Scientist: The target is a DUF1918 domain-containing protein, and our antibody Fv sits against a patch of its strands, loops and a short helix.

Target: MSFEEDDVVVLHDEHSDFDGEQGTVTQIVETMFGDANYTVSFEDGQETGVPEDNLEAADEAEDDESDADEE

Starting design: VH: QVQLVQSGAEVKKPGASVKVSCKASGYTFTSYRMNWVRQAPRQGLEWMGMINPKDGDPRYAQKFKDRVTMTRDTSTSTVYMELSSLRSEDTAVYYCARLDLYIDRLALDYWGQGTLVTVSS VL: DIVMTQTPLSLSVTPGQPASISCRSSESLKYLTGLTFLYWYLHKPGQPPQLLIYLASNRASGVPDRFSGSGSGTDFTLKISRVEAEDVGVYYCMQTGSGYLTFGGGTKVEIK

Predicted structure:
């Protein structure tokens, strides 16, 4: 149980034009296997059916990148 | 590159058990369910069950639920399938196969090379 | 348990001619937001099964465009527009929609 509606996340999916981009969770669906799948909205579109492991909380992603850049 | 590498062929006697391993590489092991599918001589493909490697939770086909145990070791990225009380009918090639959890897929996309298990007296 | 029934059990095809394989499920495979959880695999001797079609009609990566899948609900078809020698093997339909996986009985395709 990692994300809720309105959470800001980073997508990690080489199949997507939005790979590496920040978006907002707009819908959550449970699959027939019991896993949560998310719809993530971006400025130019959305991805549906995204597994939890393909998402990272934006706070964690920003913290990691900020640490690297502020040297 | 996704690879699933299975343990070698086995010869067993009726009543014994066999444990087949499937070592995964080239992807995040805990992000995909692992399945076992077998094919006996002159028969079709038969799904035996799956395991969620994240928590070890299995889901078994009804036919096998009393004889099959699926486990995993996240430190070695390896899934195991153990079939007990072997019969000659269990002679088959056993495959592991990865289930993609992306809802626009949900397919067995990568398969191991297969492991021949022969049950004979 | 969802039952998957394939017809025919075998096909003998002249090279270059089309082939058509039918798969019927005992229940609708349309779930969630209208996706159809039906798959086609080719199993050649000495090799693991190969995914051909996912979600009824989408070709998997690297699969030639002579393969096409169609159908919805309970009735599905795999077509090969021009059968080639490398297409020999046993074709299986499979479903994931119930949360348990079920294969059809298989259709053997041979060159005559």
């Amino acid at each position: 149980m990692s994300f809720e509606e309105d959470d800001v996340v980073v997508l990690h999916d080489e199949h997507s034009d939005f790979d590496g981009e920040q978006g907002t969770v707009t819908q959550i669906v449970e699959t027939m296997f019991g896993d949560a799948n998310y719809t993530v909205s971006f400025e130019d579109g959305q991805e549906t059916g995204v597994p939890e492991d393909n998402l990272e909380a934006a706070d964690e992603a920003e913290d990691d990148e900020s640490d690297a850049d502020e040297e | 590159q996704v690879q699933l590498v299975q343990s070698g062929a086995e010869v067993k006697k009726p009543g014994a058990s066999v444990k087949v391993s499937c070592k995964a590489s080239g992807y995040t092991f805990t992000s995909y369910r692992m399945n076992w599918v077998r094919q006996a001589p002159r028969q079709g493909l038969e799904w035996m069950g799956m395991i969620n490697p994240k928590d070890g939770d299995p889901r078994y086909a009804q036919k096998f639920k009393d004889r099959v145990t699926m486990t995993r070791d996240t430190s070695t990225s390896t899934v195991y399938m153990e079939l007990s009380s072997l019969r000659s009918e269990d002679t088959a090639v056993y495959y592991c196969a990865r289930l993609d959890l992306y809802i626009d897929r949900l397919a067995l996309d990568y398969w191991g090379q297969g492991t021949l298990v022969t049950v004979s007296s | 348990d969802i039952v998957m029934t394939q017809t025919p059990l075998s096909l003998s095809v002249t090279p270059g001619q089309p082939a058509s394989i039918s798969c019927r499920s005992s229940e609708s495979l349309k779930y969630l937001t209208g996706l159809t959880f039906l798959y086609w695999y080719l199993h050649k001797p000495g090799q693991p099964p190969q995914l051909l079609i996912y979600l009824a009609s989408n070709r998997a990566s690297g699969v030639p465009d002579r393969f096409s899948g169609s159908g919805s609900g309970t009735d599905f078809t795999l077509k090969i527009s021009r059968v080639e020698a490398e297409d020999v093997g046993v074709y299986y339909c499979m479903q994931t929609g119930s949360g348990y996986l079920t294969f059809g009985g298989g259709t053997k395709v041979e060159i005559k």

Colleague: All structures and binding effects here are model predictions, not experimental findings. HC and LC mark the binder's heavy and light chains, each numbered sequentially.

Scientist: After HC I103L, in CDR-H3, does the antibody bind more or less avidly?

Colleague: More avidly, the prediction says, so this becomes the working design. Isoleucine packs against target Thr31, Asn37 and Gly49, and its backbone hydrogen-bonds to the last two. Here leucine keeps only the Gly49 contacts, and HC Tyr102 loses its packing there, so the contacts don't explain the gain.

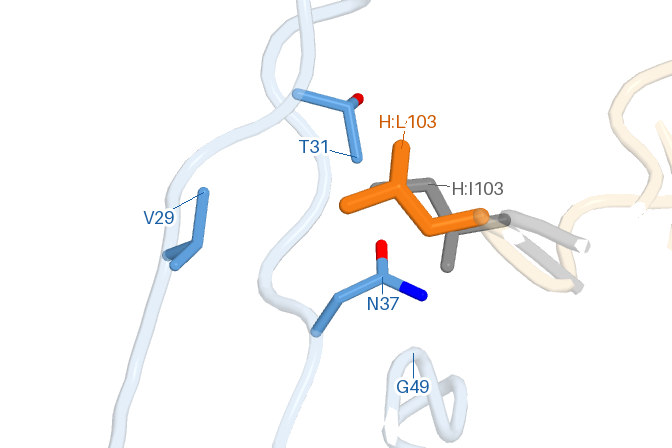
HC I103L, with the old side chain gray, the new one orange, and target Val29, Thr31, Asn37 and Gly49 blue. Throughout, dashed lines are the polar contacts of just the one model drawn; only those that persist from model to model count as bonds in the text.

Scientist: How would you describe the impact of neighboring HC D104T?

Colleague: Positive, as modelled, and it carries forward. Aspartate grazes target Thr48, while threonine grazes Gly49 too. HC Tyr102 regains target Gly49 but loses a hydrogen bond to Asn54. A small, uncharged residue may suit this acidic target better.

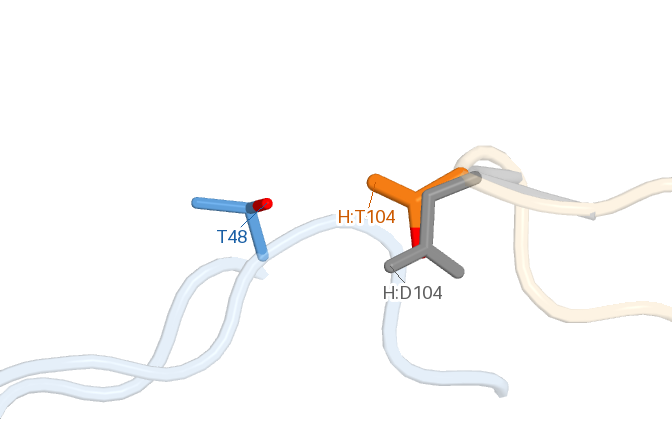
HC D104T beside target Thr48.

Scientist: Does HC L101D, in the same loop, weaken or strengthen the grip?

Colleague: It greatly weakens the predicted grip. Leucine rests against target Pro51, whereas the aspartate design cannot be placed reliably. Putting a negative charge by that nonpolar ring, near target Asp35, is plausibly costly.

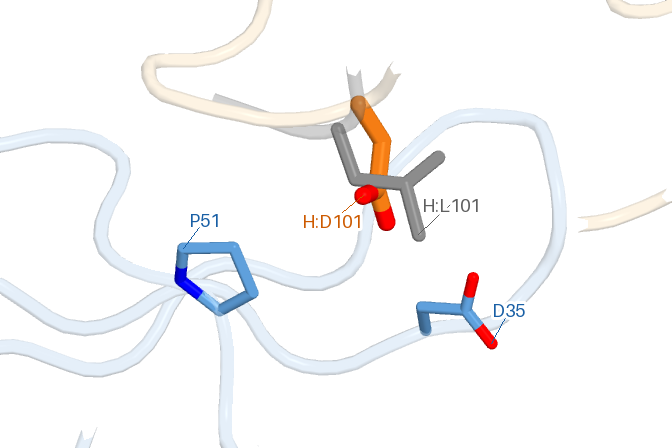
HC L101D with target Asp35 and Pro51.

Scientist: After LC G99N, in CDR-L3, does binding go down?

Colleague: Yes, computed binding falls steeply. Both residues only brush target Met32 and Phe33, but HC Arg59 loses its hydrogen bond to the Met32 backbone. Glycine may allow a loop shape or close approach that asparagine cannot.

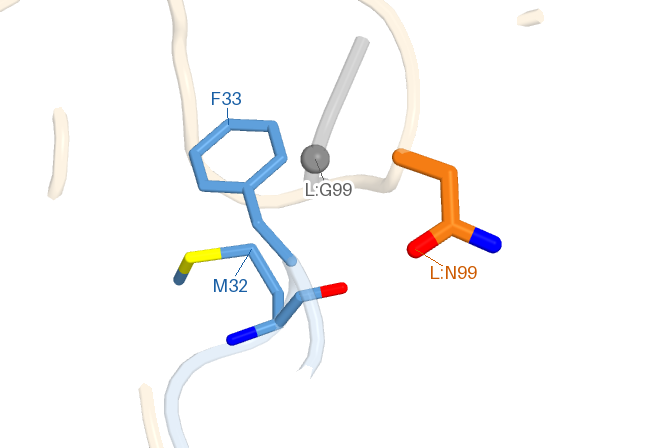
LC G99N with target Met32 and Phe33.

Scientist: What is the predicted consequence of HC L101A?

Colleague: None. Leucine stays in the working design. Alanine still packs against target Pro51 and adds a backbone hydrogen bond to Asn37, while HC Thr104 settles against target Thr48. That suggests aspartate's problem is its charge more than its size.

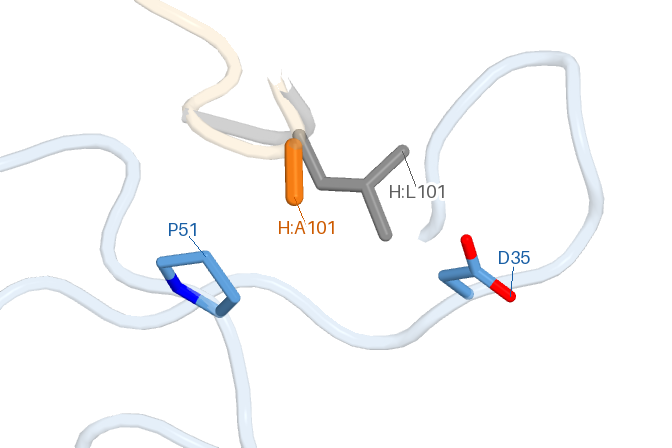
HC L101A with target Asp35 and Pro51.

Scientist: With HC S31T, in CDR-H1, is binding more or less avid?

Colleague: Apparently neither; predicted binding is about the same, and serine stays. Threonine keeps the packing against target Asp53 but loses serine's hydrogen bond to it. That bond may add little, since water can satisfy the same groups.

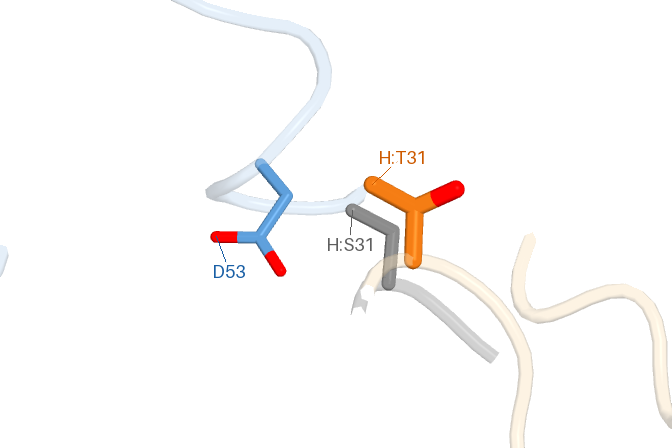
HC S31T beside target Asp53.

Scientist: What impact does HC L106F have, back in CDR-H3?

Colleague: A strongly negative one, by prediction. Phenylalanine keeps leucine's contacts with target Met32 and Phe33 and adds Thr31, and LC Tyr31 reaches Met32. But HC Leu101, Tyr102 and Leu103 lose packing against target Pro51, Gly49 and Asn37, respectively. The larger ring probably displaces the rest of the loop.

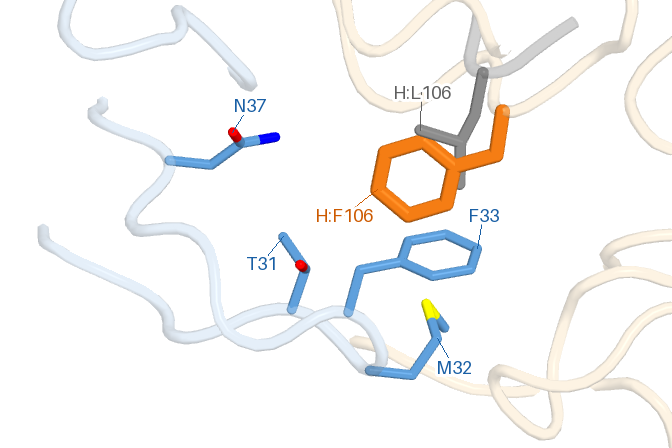
HC L106F with target Thr31, Met32, Phe33 and Asn37.

Scientist: Does LC T96A, in CDR-L3, loosen or tighten the grip?

Colleague: Neither, the modelled grip is essentially unchanged, so threonine remains. It skims target Met32 and Phe33, whereas alanine skims only Met32, which LC Tyr31 now packs against. This side chain seems peripheral.

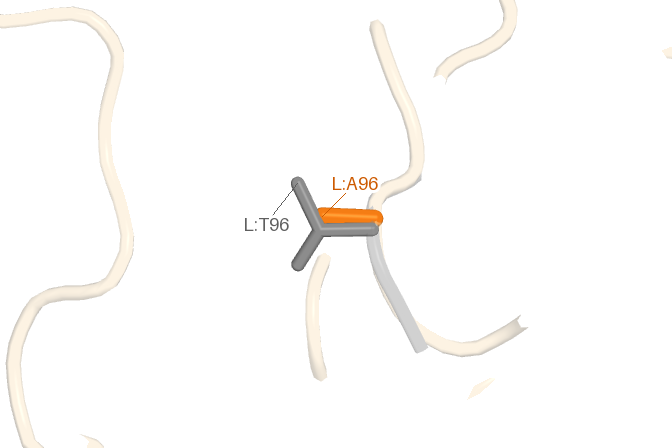
LC T96A, with no target residue near enough to draw.

Scientist: Does binding drop after LC T33L, in CDR-L1?

Colleague: No, it is predicted to rise, and the mutation joins the working design. Threonine has no steady target contact. Leucine lightly touches target Gln27, Val29 and Gly49, and neighboring LC Leu32 gains packing against target Thr31. The longer nonpolar side chain may extend the edge of the interface.

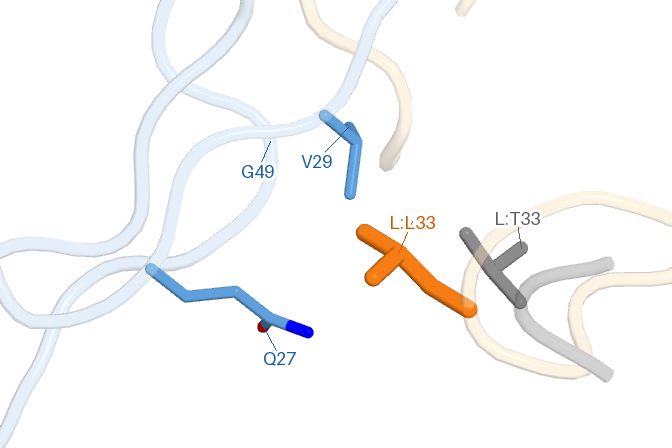
LC T33L with target Gln27, Val29 and Gly49.

Scientist: What is the expected effect of LC L33Y at that same position?

Colleague: Negligible. Leucine stays. Tyrosine replaces its light touches with packing against target Val29, Thr48 and Gly49 and a hydrogen bond to Asn37. However, HC Arg33 loses its hydrogen bond to the target Phe33 backbone, and HC Leu103 its packing against Gly49. The gains and losses may cancel.

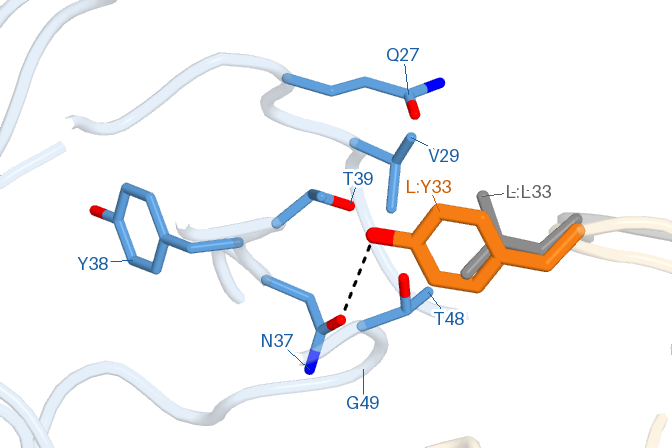
LC L33Y with target residues including Val29, Asn37, Thr48 and Gly49.

Scientist: After HC D55R, in CDR-H2, does the antibody bind more or less avidly?

Colleague: Neither, as far as the prediction shows, so the mutation is set aside. Aspartate has no lasting contact, while arginine forms a salt bridge with target Asp35. HC Arg33 already pairs with that residue, so a second positive partner may offer little.

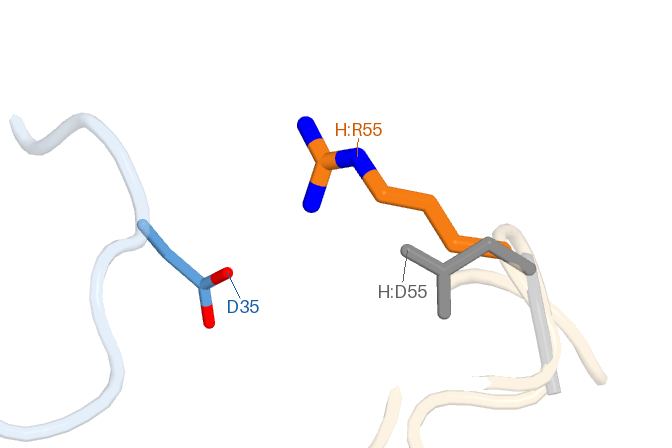
HC D55R beside target Asp35.

Scientist: How would you describe the impact of HC Y102L, in CDR-H3?

Colleague: Negative, according to the model. Tyrosine hydrogen-bonds to target Asp13 and lies across Asp13, Gly49, Val50, Pro51 and Asn54. Leucine retains only the packing against Asp13 and Pro51. This surface seems to suit a broad ring with a polar tip, though the mutation doesn't separate those two features.

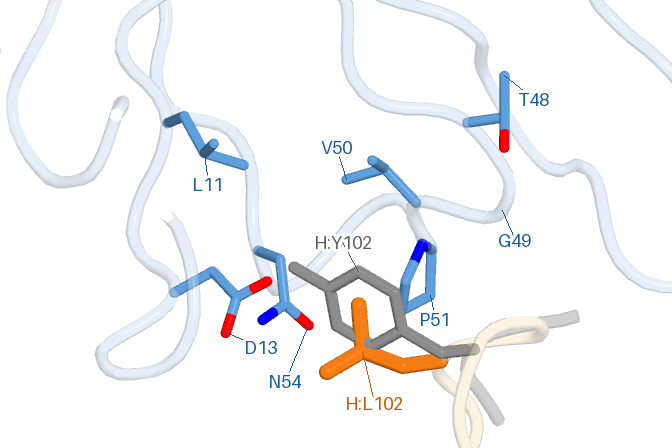
HC Y102L with target residues including Asp13, Gly49, Val50, Pro51 and Asn54.

Scientist: Does HC T104H weaken or strengthen the grip?

Colleague: It weakens the computed grip. Where threonine only grazes the target, histidine packs against Thr48 and hydrogen-bonds to it. Yet HC Tyr102 loses its hydrogen bond to target Asp13, and HC Leu103 loses packing against target Met32. Fitting the ring in probably disturbs those neighbors.

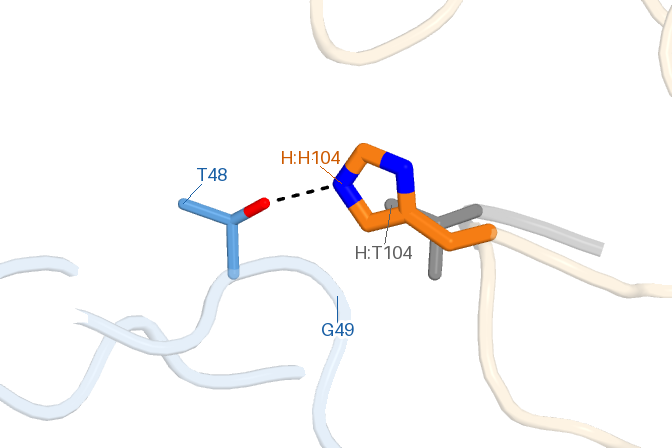
HC T104H with target Thr48 and Gly49.

Scientist: After HC R33Y, in CDR-H1, does binding go down?

Colleague: No, it stays about level in the prediction, and arginine is kept. Both residues pack against target Phe33. Arginine also hydrogen-bonds to that residue's backbone and forms a salt bridge with target Asp35, whereas tyrosine hydrogen-bonds to Asp35. Packing plus a polar contact appears sufficient, even without the charge.

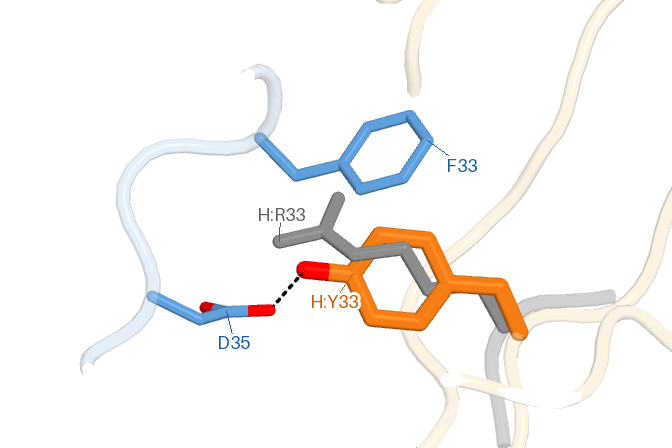
HC R33Y with target Phe33 and Asp35.

Scientist: Give me a verdict on the predicted binding consequence of HC L106G.

Colleague: Decline, and a large one. Leucine sits against target Met32 and Phe33, while glycine holds no steady contact. HC Leu101 shifts from target Pro51 to Phe33, and HC Arg33 and Leu103 lose packing against target Phe33 and Thr31, respectively. HC Arg105 gains a hydrogen bond to target Thr48, but that presumably cannot repay a gap in the hydrophobic cluster.

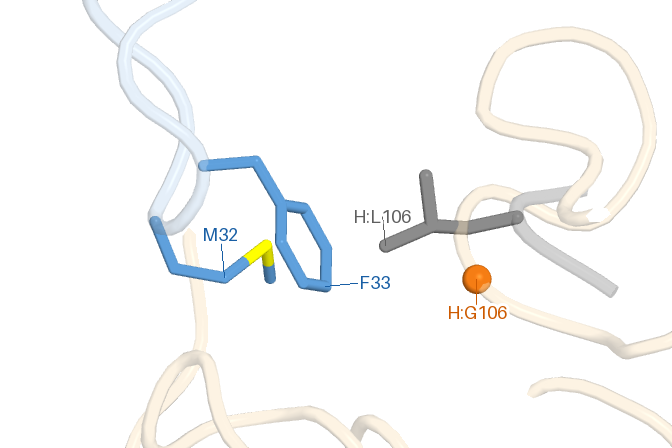
HC L106G with target Met32 and Phe33.

Scientist: With HC L103Y, is binding more or less avid?

Colleague: Far less avid, as modelled. In the current working design, leucine packs against target Thr31, Met32, Asn37 and Gly49. Tyrosine keeps the backbone hydrogen bond to Gly49 but loses the packing there. Although the HC Leu101 backbone gains a hydrogen bond to target Asn37, LC Leu32 loses target Thr31 and Met32. The ring may crowd the light chain away.

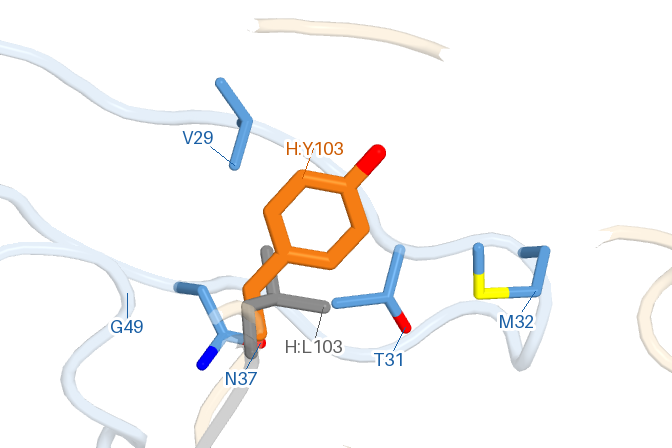
HC L103Y with target Val29, Thr31, Met32, Asn37 and Gly49.

Scientist: Which design is best overall?

Colleague: The one carrying HC I103L, HC D104T and LC T33L. Its predicted binding is far better than the starting design's, and its interface is modelled with confidence.

Final design: VH: QVQLVQSGAEVKKPGASVKVSCKASGYTFTSYRMNWVRQAPRQGLEWMGMINPKDGDPRYAQKFKDRVTMTRDTSTSTVYMELSSLRSEDTAVYYCARLDLYLTRLALDYWGQGTLVTVSS VL: DIVMTQTPLSLSVTPGQPASISCRSSESLKYLLGLTFLYWYLHKPGQPPQLLIYLASNRASGVPDRFSGSGSGTDFTLKISRVEAEDVGVYYCMQTGSGYLTFGGGTKVEIK

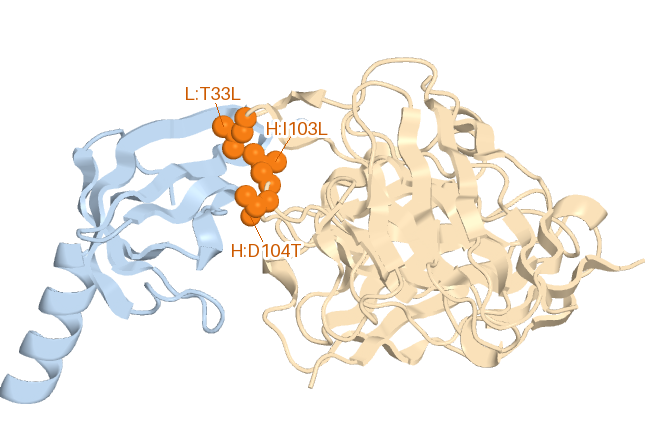
The whole complex, with the target pale blue, the binder pale orange and side chains that differ from the start as orange spheres.

Scientist: So what does this target want from a binder?

Colleague: The predictions favor a close hydrophobic fit around target Met32 and Phe33, supplied by HC Met50, Leu99 and Leu106 and LC Leu32 and Phe37. They prefer leucine at HC 103, with its backbone bonded to target Gly49, and tyrosine at HC 102, spanning target Asp13 and Pro51. Small, neutral threonine suits HC 104, and LC 33 benefits from the reach of leucine or tyrosine.

Around that core, HC Arg33 and Lys54 pair with target Asp35 and Asp53, but the polar mutations at HC 31, 33 and 55 change little. The predictions argue against aspartate at HC 101 or 104, rings at HC 103, 104 or 106, removing the HC 106 side chain, and asparagine in place of LC Gly99. Above all, they favor adding contacts without disturbing the packing already there.